A binder for this site on VapC, a ribonuclease from Deinococcus, faced a mixed chemical problem. Leucine, methionine and alanine side chains offered a greasy surface to cover, but among them lay backbone groups and a charged arginine, which are costly to strip of water unless they find new partners.

The target sequence: MGKRPRRLSCSGTHPDSRILSWTWIGGKKFSQIGSWTLGDTAFLFDTNVISDATKPRPAPGLNRFLEQVELLNIFVSVVSLGEIRRGIEVADDPAKRAALMVWLQQDVLNRHAGRILPISGGVMETWALMIAATGRKPGQLPVFDGLIAATALHHRLTVVTRNTADFAAFGVPLFNPFSEELR

The starting minibinder, 93 residues long: EIAELIRLLGEDPPPPDEVIAALRRLMSPGRDDDEFRALFAEIRRRARESGREADLAEFLRANPGTVVVEVARALDLPRARAFIAAFREFLDS

Modelled complex:
């Protein structure tokens, strides 16, 4: 017995523009978390959101996001996979490392099969343009977050992150599902 | 065309997709370094006259990656370089 998905509607409150940084995704617009339909928009999870999304009880805002966005529109970067794998390798407990490797295979790799994005030459060309736009030297910016941001720009995706400040300097489309108020 | 960009910056909130599209249209004609600088100066002047200079600056400072990638992607290499240089000068001024 399945339930039909519900539609959310916009109410007219003006959000923080950095949190709702906009992009051209299939002619769709975003204005505010929880007030808009996220339908055909495609997203790139940052590393921490990947982990948060696999928890038994994701945070309420992330859970609402996951209910509204089809898995086919959720992408991950090989950069995030590398960061996750490095974290597993440095864990002290061998049993914990083994459990985390199973989780990585089943809950990350298998779940996003076909939607794992590489760092291609085109992504690196986008990265160069994006970094030039900031006016900063590459070493003054978080390298892995920059590669994630460039991957999103190259594929016209919105970066999903808890920490929009980590991405703000890049000036790319960002979405923070965790910023929703409980009320 | 500049008038449309200014009008869009006056919406609440400014619609990012339409602002980017307006910028792309303005920047797409073949231009050298001096022509892009002059175009940015004229945009600033028109924005100031309409009370939108702060909105323009805020949009460009919040979205540098998107603006540069979407505009420069449509340009050949010399014009992309000229655009990026003028864009940075505008933000730094």
């Amino acid at each position: 017995m399945g339930k039909r998905p519900r539609r959310l509607s916009c109410s007219g409150t003006h959000p923080d523009s950095r949190i709702l940084s906009w992009t051209w995704i299939g002619g769709k617009k975003f204005s505010q978390i929880g007030s808009w339909t996220l339908g055909d928009t495609a997203f790139l999870f940052d590393t921490n959101v990947i982990s948060d999304a696999t928890k038994p009880r994701p945070a309420p805002g992330l859970n609402r996001f996951l209910e509204q966005v089809e898995l086919l529109n959720i992408f991950v970067s090989v950069v995030s996979l590398g960061e996750i794998r490095r974290g597993i390798e440095v864990a002290d407990d061998p049993a914990k490392r083994a459990a985390l490797m199973v989780w990585l295979q089943q809950d990350v790799l298998n779940r996003h099969a076909g939607r794992i994005l590489p760092i291609s030459g085109g992504v690196m060309e986008t990265w160069a343009l994006m970094i030039a736009a900031t006016g900063r030297k590459p070493g003054q910016l978080p390298v892995f977050d920059g590669l994630i941001a460039a991957t999103a720009l190259h594929h016209r995706l919105t970066v999903v992150t808890r920490n929009t400040a980590d991405f703000a300097a890049f000036g790319v489309p960002l979405f923070n599902p965790f910023s929703e108020e409980l009320r | 065309e500049i008038a449309e960009l200014i009008r869009l910056l006056g919406e609440d909130p400014p619609p990012p997709d339409e602002v980017i599209a307006a910028l792309r249209r303005l920047m797409s004609p073949g231009r050298d370094d001096d022509e892009f600088r002059a175009l940015f100066a004229e945009i600033r002047r028109r924005a100031r006259e309409s009370g939108r200079e702060a909105d323009l600056a805020e949009f460009l400072r919040a979205n540098p990656g998107t603006v540069v990638v979407e505009v420069a992607r449509a340009l050949d290499l010399p014009r992309a370089r000229a655009f990026i240089a003028a864009f940075r000068e505008f933000l730094d001024s």

Every structure and every change in binding described here was predicted by computer, not measured at the bench. Each step altered the binder and was compared with the parent, the best design up to that point.

## Step 1: F87L

F87, in the binder's helix 6, only grazed target A133. The F87L variant was predicted to bind far worse and was set aside. It could not be placed reliably on the target. So slight a contact hardly explained the loss; the ring may instead have supported the binder's own fold.

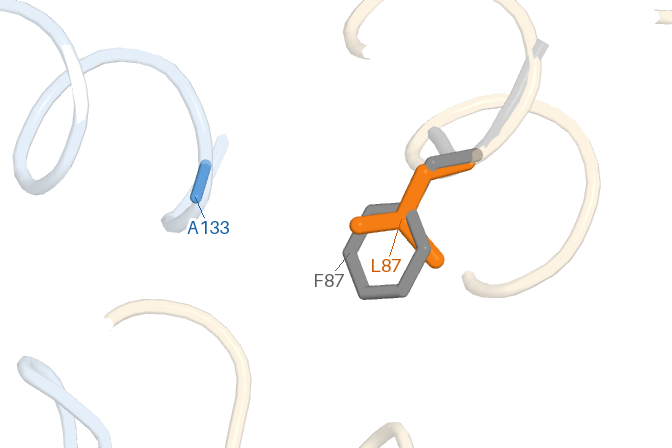
F87L near target A133, with the old side chain in gray, the new one in orange and target residues in blue. Each close-up shows one of several predicted models, with close polar atoms joined by dashes; a bond that most other predictions lack is treated as absent in the text.

## Step 2: I84V

I84, also in helix 6, lay just within reach of target L129 and A132. With I84V, predicted affinity held about steady, and the parent was retained. Valine rested against A132 as the binder resettled. Binder R73 gained hydrogen bonds to the backbone of target L153 and H154, while binder V69 lost target L129, so gains and losses may have cancelled.

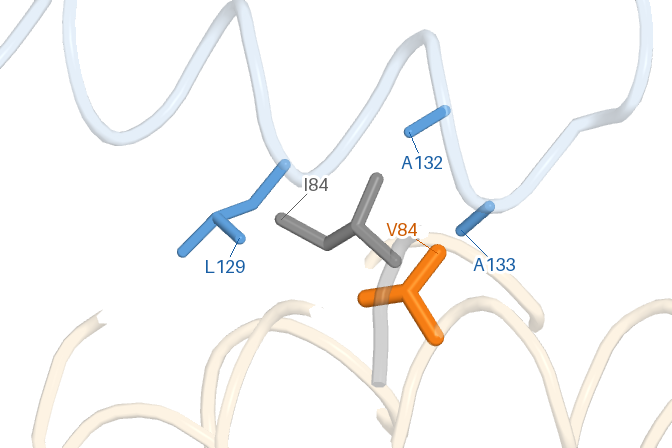
I84V with target L129, A132 and A133.

## Step 3: N63E and R88Q

Binder N63, in a loop, brushed target G171. Binder R88, in helix 6, hydrogen-bonded to the backbone of target A133 and lay along A133, T134 and G135. Together, N63E and R88Q appeared to impair modelled binding severely and were dropped. No dependable complex emerged. Glutamine's shorter reach or glutamate's added charge could have been responsible.

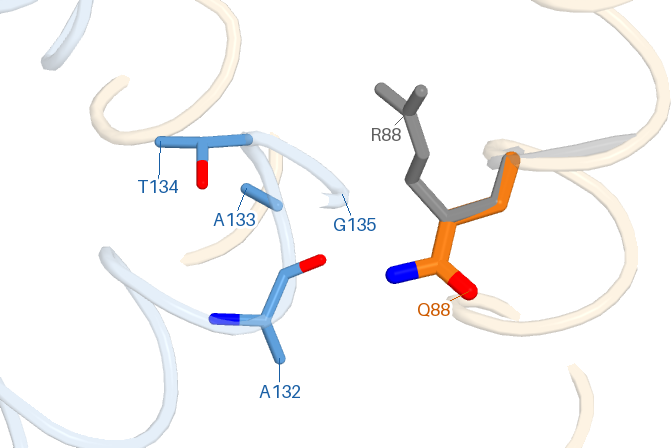
R88Q, laid onto the parent's pose, with target A132, A133, T134 and G135.

## Step 4: P64I

P64, at the start of the binder's helix 5, sat against target A133 and G171. P64I made the binder bind worse in the prediction and was not kept. Isoleucine retained only A133. Binder R73 found the backbone of target H154, but binder V69 lost target L129 and M130, and binder A72 lost L129. The compact, rigid proline probably helped seat the whole helix.

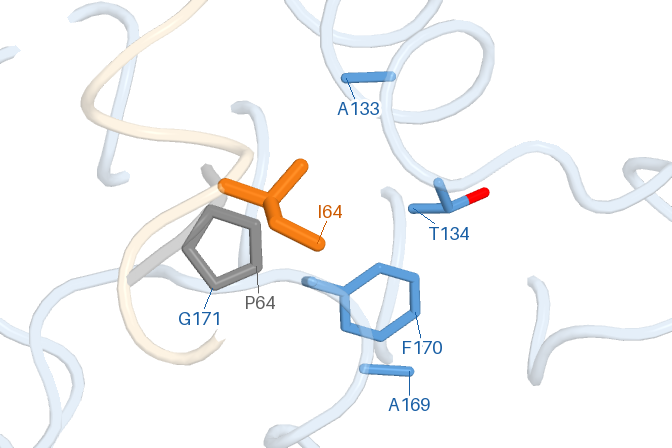
P64I with target A133, T134, A169, F170 and G171.

## Step 5: T66L

T66, in helix 5, made a backbone-to-backbone hydrogen bond with target G171 and also bonded to that backbone through its side chain. The T66L variant was predicted to bind worse and was discarded. Leucine kept the backbone bond and reached target W24 and L153, while binder R88 lost target T134. The added greasy contact apparently did not repay the loss of a polar side chain and the altered seating.

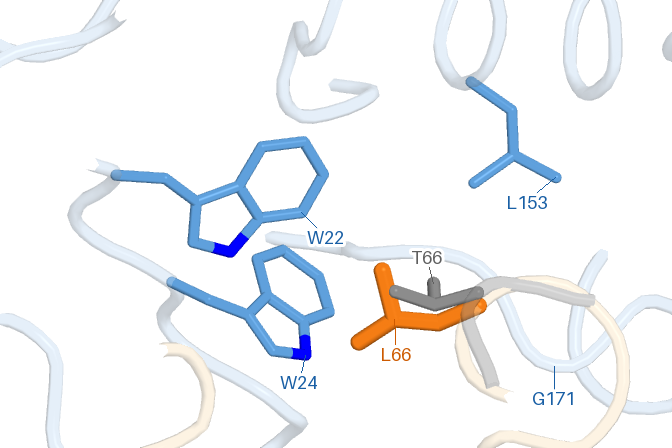
T66L, with the old binder laid onto the new pose, beside target W22, W24, L153 and G171.

## Step 6: D12I

D12, in a binder loop, hydrogen-bonded to target H14. When D12I was introduced, predicted affinity fell, so the parent stood. The binder moved, and isoleucine found no lasting partner. The change probably traded a useful polar contact for an exposed hydrophobic group.

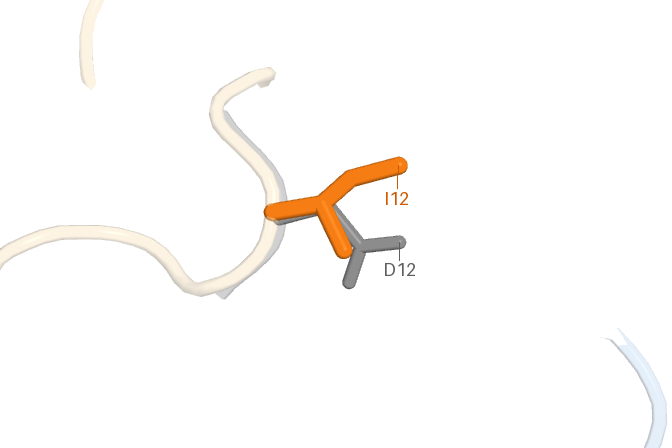
D12I, with the old binder laid onto the new pose and no target residue close enough to draw.

## Step 7: R88S

R88S replaced the binder arginine that ran along target A133 to G135 and bonded to the A133 backbone. It appeared to impair computed binding greatly and was rejected. The variant had no convincing placement. Serine was presumably too short to supply either the bond or the packing, and a similar shortfall may have affected glutamine in step 3.

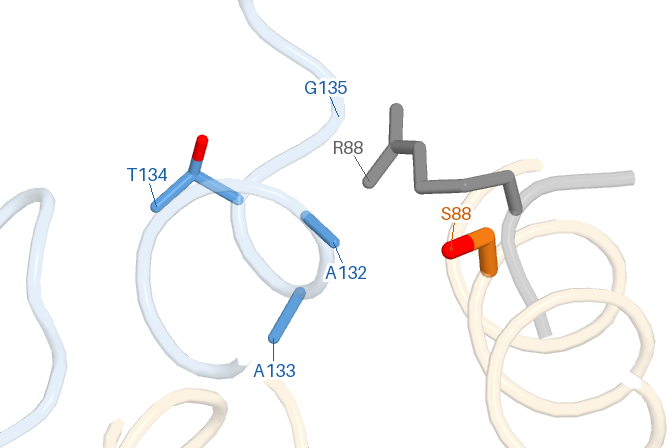
R88S with target A132, A133, T134 and G135.

## Step 8: D17Y and R73W

D17, in the binder's helix 2, leaned on target W24, and R73, in helix 5, stood near the like-charged target R156. D17Y with R73W made the binder bind far worse in the model, and neither was kept. Tyrosine met target I19, and tryptophan met target M1, R4, E125, T126 and L129. Binder T66 gained target L153, but binder A72 lost L129 and binder R88 lost T134. Either large ring may have pulled the binder out of register.

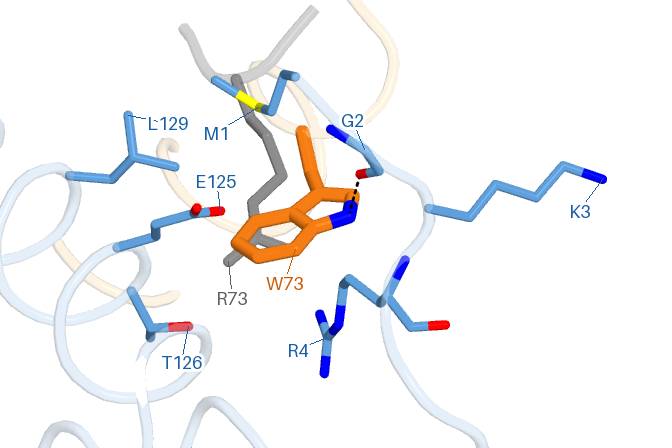
R73W with target M1, K3, R4, E125, T126 and L129.

## Step 9: D17N

D17N replaced the aspartate beside target W24 with its neutral amide. The variant was predicted to bind better and became the parent. Asparagine held no persistent contact. Binder R73 gained a hydrogen bond to the backbone of target L153, and binder V69 lost target L129. Both shifts had occurred in step 2 without benefit, so the contacts did not account for the gain; removing the charge may have mattered.

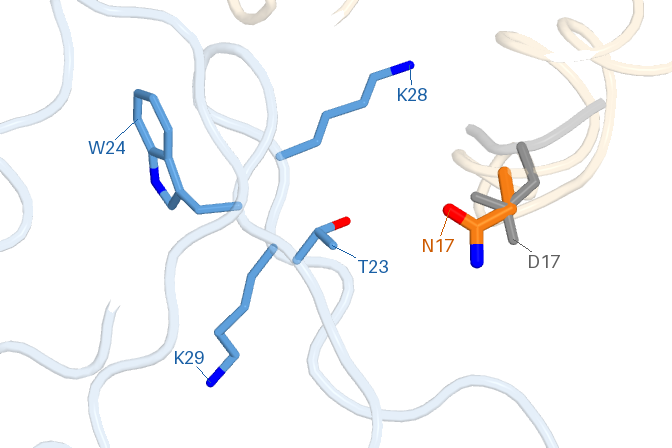
D17N with target T23, W24, K28 and K29.

## Step 10: F59V and A62T

In the binder's helix 4, F59 had no regular target partner, and A62 skimmed target A168 and G171. With F59V and A62T, predicted affinity fell sharply, and the pair was abandoned. The binder shifted, with valine still off the target and threonine only grazing G171. These small differences left the loss unexplained.

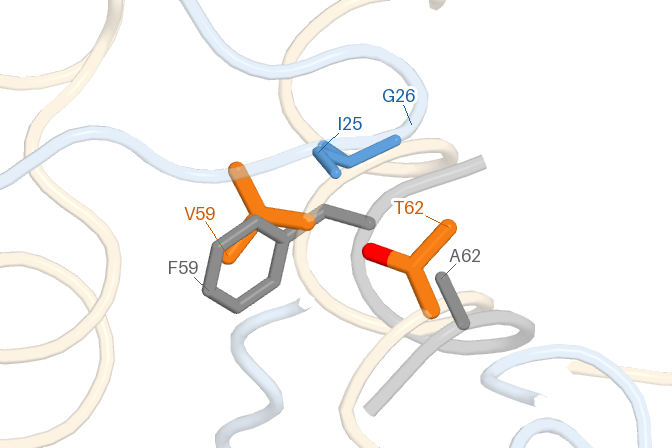
A62T and F59V with target I25 and G26.

## Step 11: F59V

F59V was next made alone, at a position with no stable target contact. It appeared to impair modelled binding severely and was not adopted. Valine made no contact either, but the binder moved and its A72 lost target L129. This change was thus sufficient for a loss like that in step 10. The ring probably braced the binder internally.

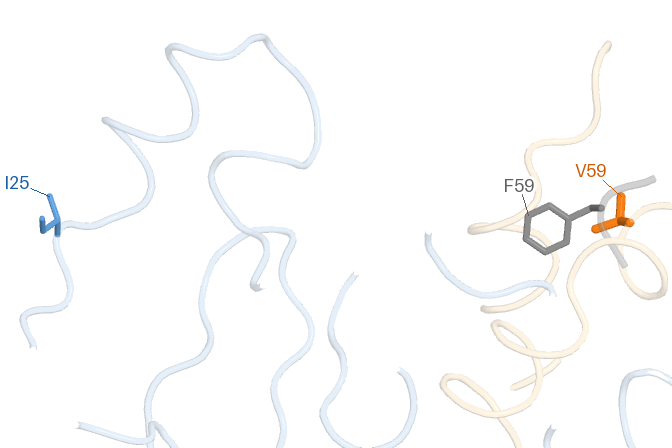
F59V near target I25.

## Step 12: R52E and T66H

R52, in helix 4, had no consistent target contact, whereas T66 bonded to the backbone of target G171. R52E and T66H together made the binder bind better in the prediction, and both entered the new parent. Glutamate stayed clear of the target. Histidine kept the backbone-to-backbone bond and lay against target L153 and P173. A flat, polar ring may have suited this spot better than leucine had, although the charge reversal at position 52 could also have produced the gain.

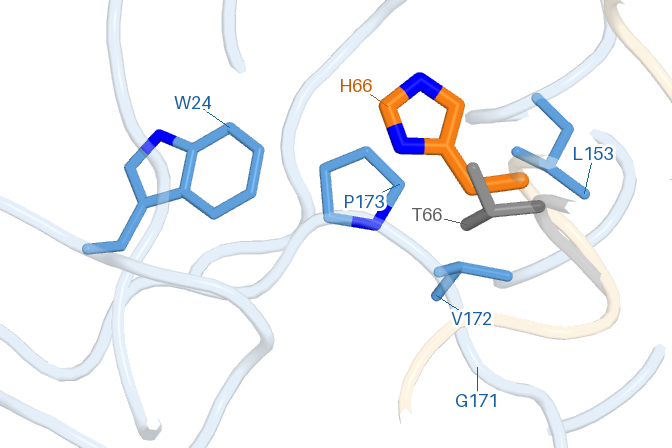
T66H with target W24, L153, G171, V172 and P173.

## Step 13: E58Q and G65S

E58, in helix 4, did not engage the target. G65, in helix 5, made backbone-to-backbone hydrogen bonds with target F170 and G171. The E58Q, G65S variant was predicted to bind far worse and was set aside. Serine bonded to the backbone of target M130, F170 and G171, and the displaced binder picked up target W36, V172 and P173. However, binder P64, V68 and V69 lost target A133, L129 and M130, respectively. Even a small side chain may have wedged the helix away, though E58Q was not tested separately.

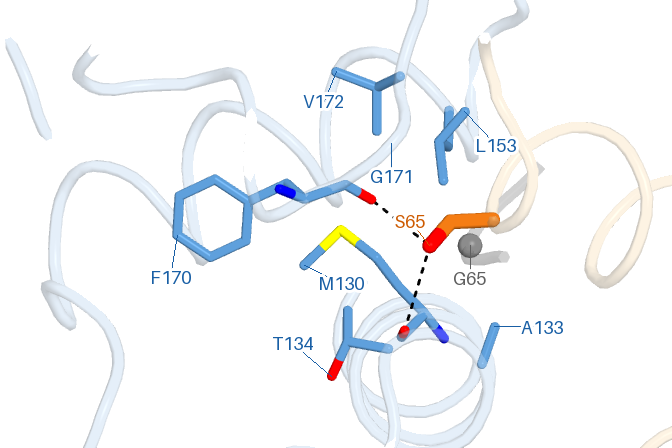
G65S with target M130, A133, T134, L153, F170 and G171.

## Step 14: N63E and V69L

Binder N63 lightly touched target G171, while V69, in helix 5, nestled among target T126, L129, M130 and L153. With N63E and V69L, predicted affinity dropped steeply, and the parent was unchanged. No trustworthy arrangement was found. Leucine may have overfilled the hollow, but N63E had also been present in step 3 and could itself have been harmful.

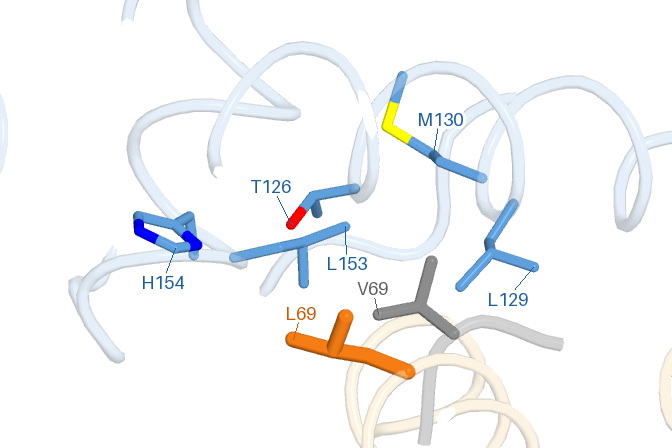
V69L with target T126, L129, M130, L153 and H154.

## Step 15: G65F

G65F put a ring on the binder glycine that bonded to the backbone of target F170 and G171. It appeared to impair computed binding drastically and was discarded. The model could not settle on a complex. As with serine, the likely reason was that so close an approach between backbones left little room for a side chain.

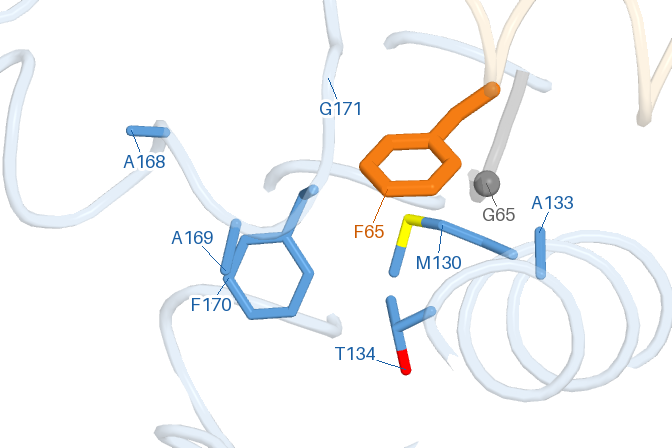
G65F with target M130, A133, T134, A169, F170 and G171.

## Step 16: P13L and R73Q

P13, in a binder loop, had no enduring target contact. Binder R73 bonded to the backbone of target L153, close to R156. P13L and R73Q made the binder bind far worse in the prediction and were dropped. No reliable docking remained. Losing arginine's reach may have outweighed relief from charge repulsion, or losing proline may have loosened the loop.

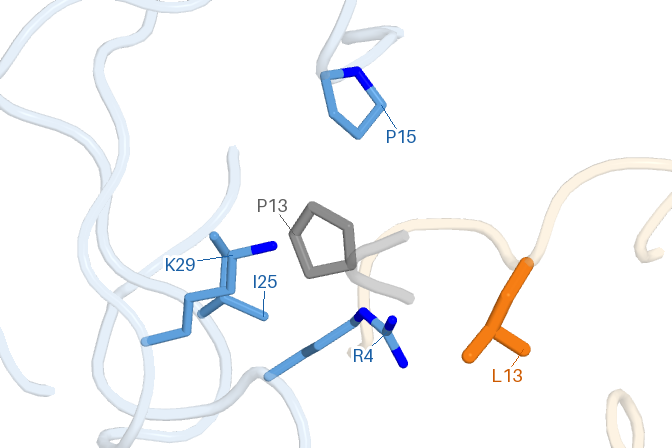
P13L, laid onto the parent's pose, with target R4, P15, I25 and K29.

## Step 17: P15K

Binder P15 lay in the same loop, also without a regular partner. The P15K variant was predicted to bind about equally and was not carried forward. The binder shifted, but lysine formed no lasting contact, as would fit a position facing solvent.

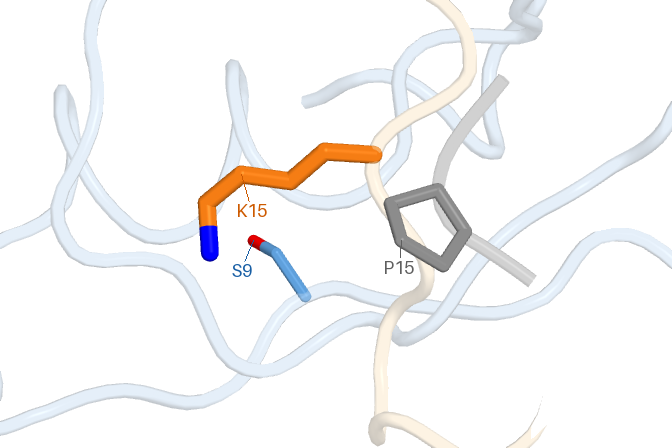
P15K near target S9.

## Step 18: I84L

In this parent, I84 of helix 6 rested against target A132. With I84L, predicted affinity fell steeply, and the parent was retained. The variant found no credible position on the target. Since valine had been tolerated in an earlier parent, this position may have needed a side chain branched at the beta carbon, which leucine is not.

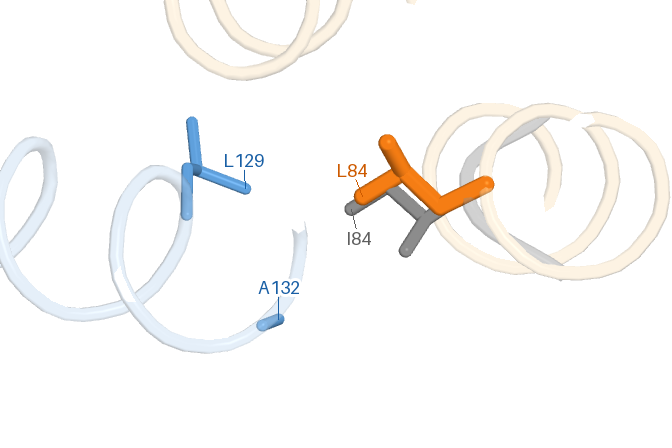
I84L, laid onto the parent's pose, with target L129 and A132.

## What the target favored

The best design came from step 12 and carried D17N, R52E and T66H. It had a confidently modelled interface and was predicted to bind better than the start.

Its sequence: EIAELIRLLGEDPPPPNEVIAALRRLMSPGRDDDEFRALFAEIRRRARESGEEADLAEFLRANPGHVVVEVARALDLPRARAFIAAFREFLDS

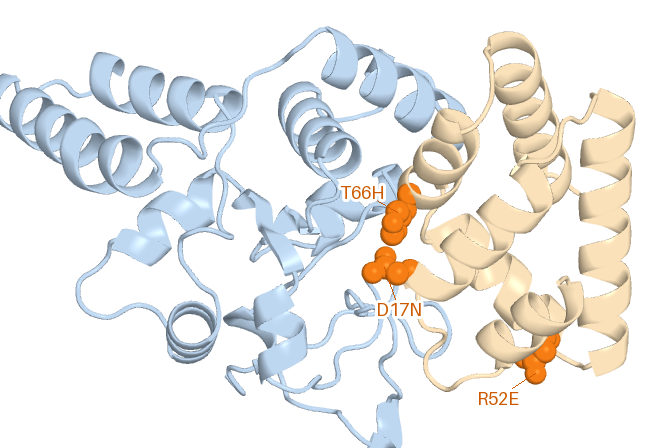
The final complex, with the target in pale blue, the binder in pale orange and side chains that differ from the start as orange spheres.

The predictions favored a binder whose helix 5 sat tightly on the target, with proline at 64 and glycine at 65 bringing its backbone up to target F170 and G171. Position 66 continued that backbone bonding, and the best design had histidine there, against target L153 and P173. Binder V68 and V69 covered the hydrophobic patch around target L129, M130 and A133. At the edge, binder E70 formed a salt bridge with target R156, and binder R73 reached the L153 backbone, although none of these four residues was varied alone.

In helix 6, the predictions favored isoleucine or valine at 84, against target A132, and a long arginine at 88 to reach the A133 backbone. Outside the main contact, they favored asparagine over aspartate at 17 and aspartate over isoleucine at 12. They argued against adding bulk at 64 or 65, placing leucine at 66 or 84, shortening R88, and shrinking F59 or F87, whose rings seemed to matter despite little or no contact with the target.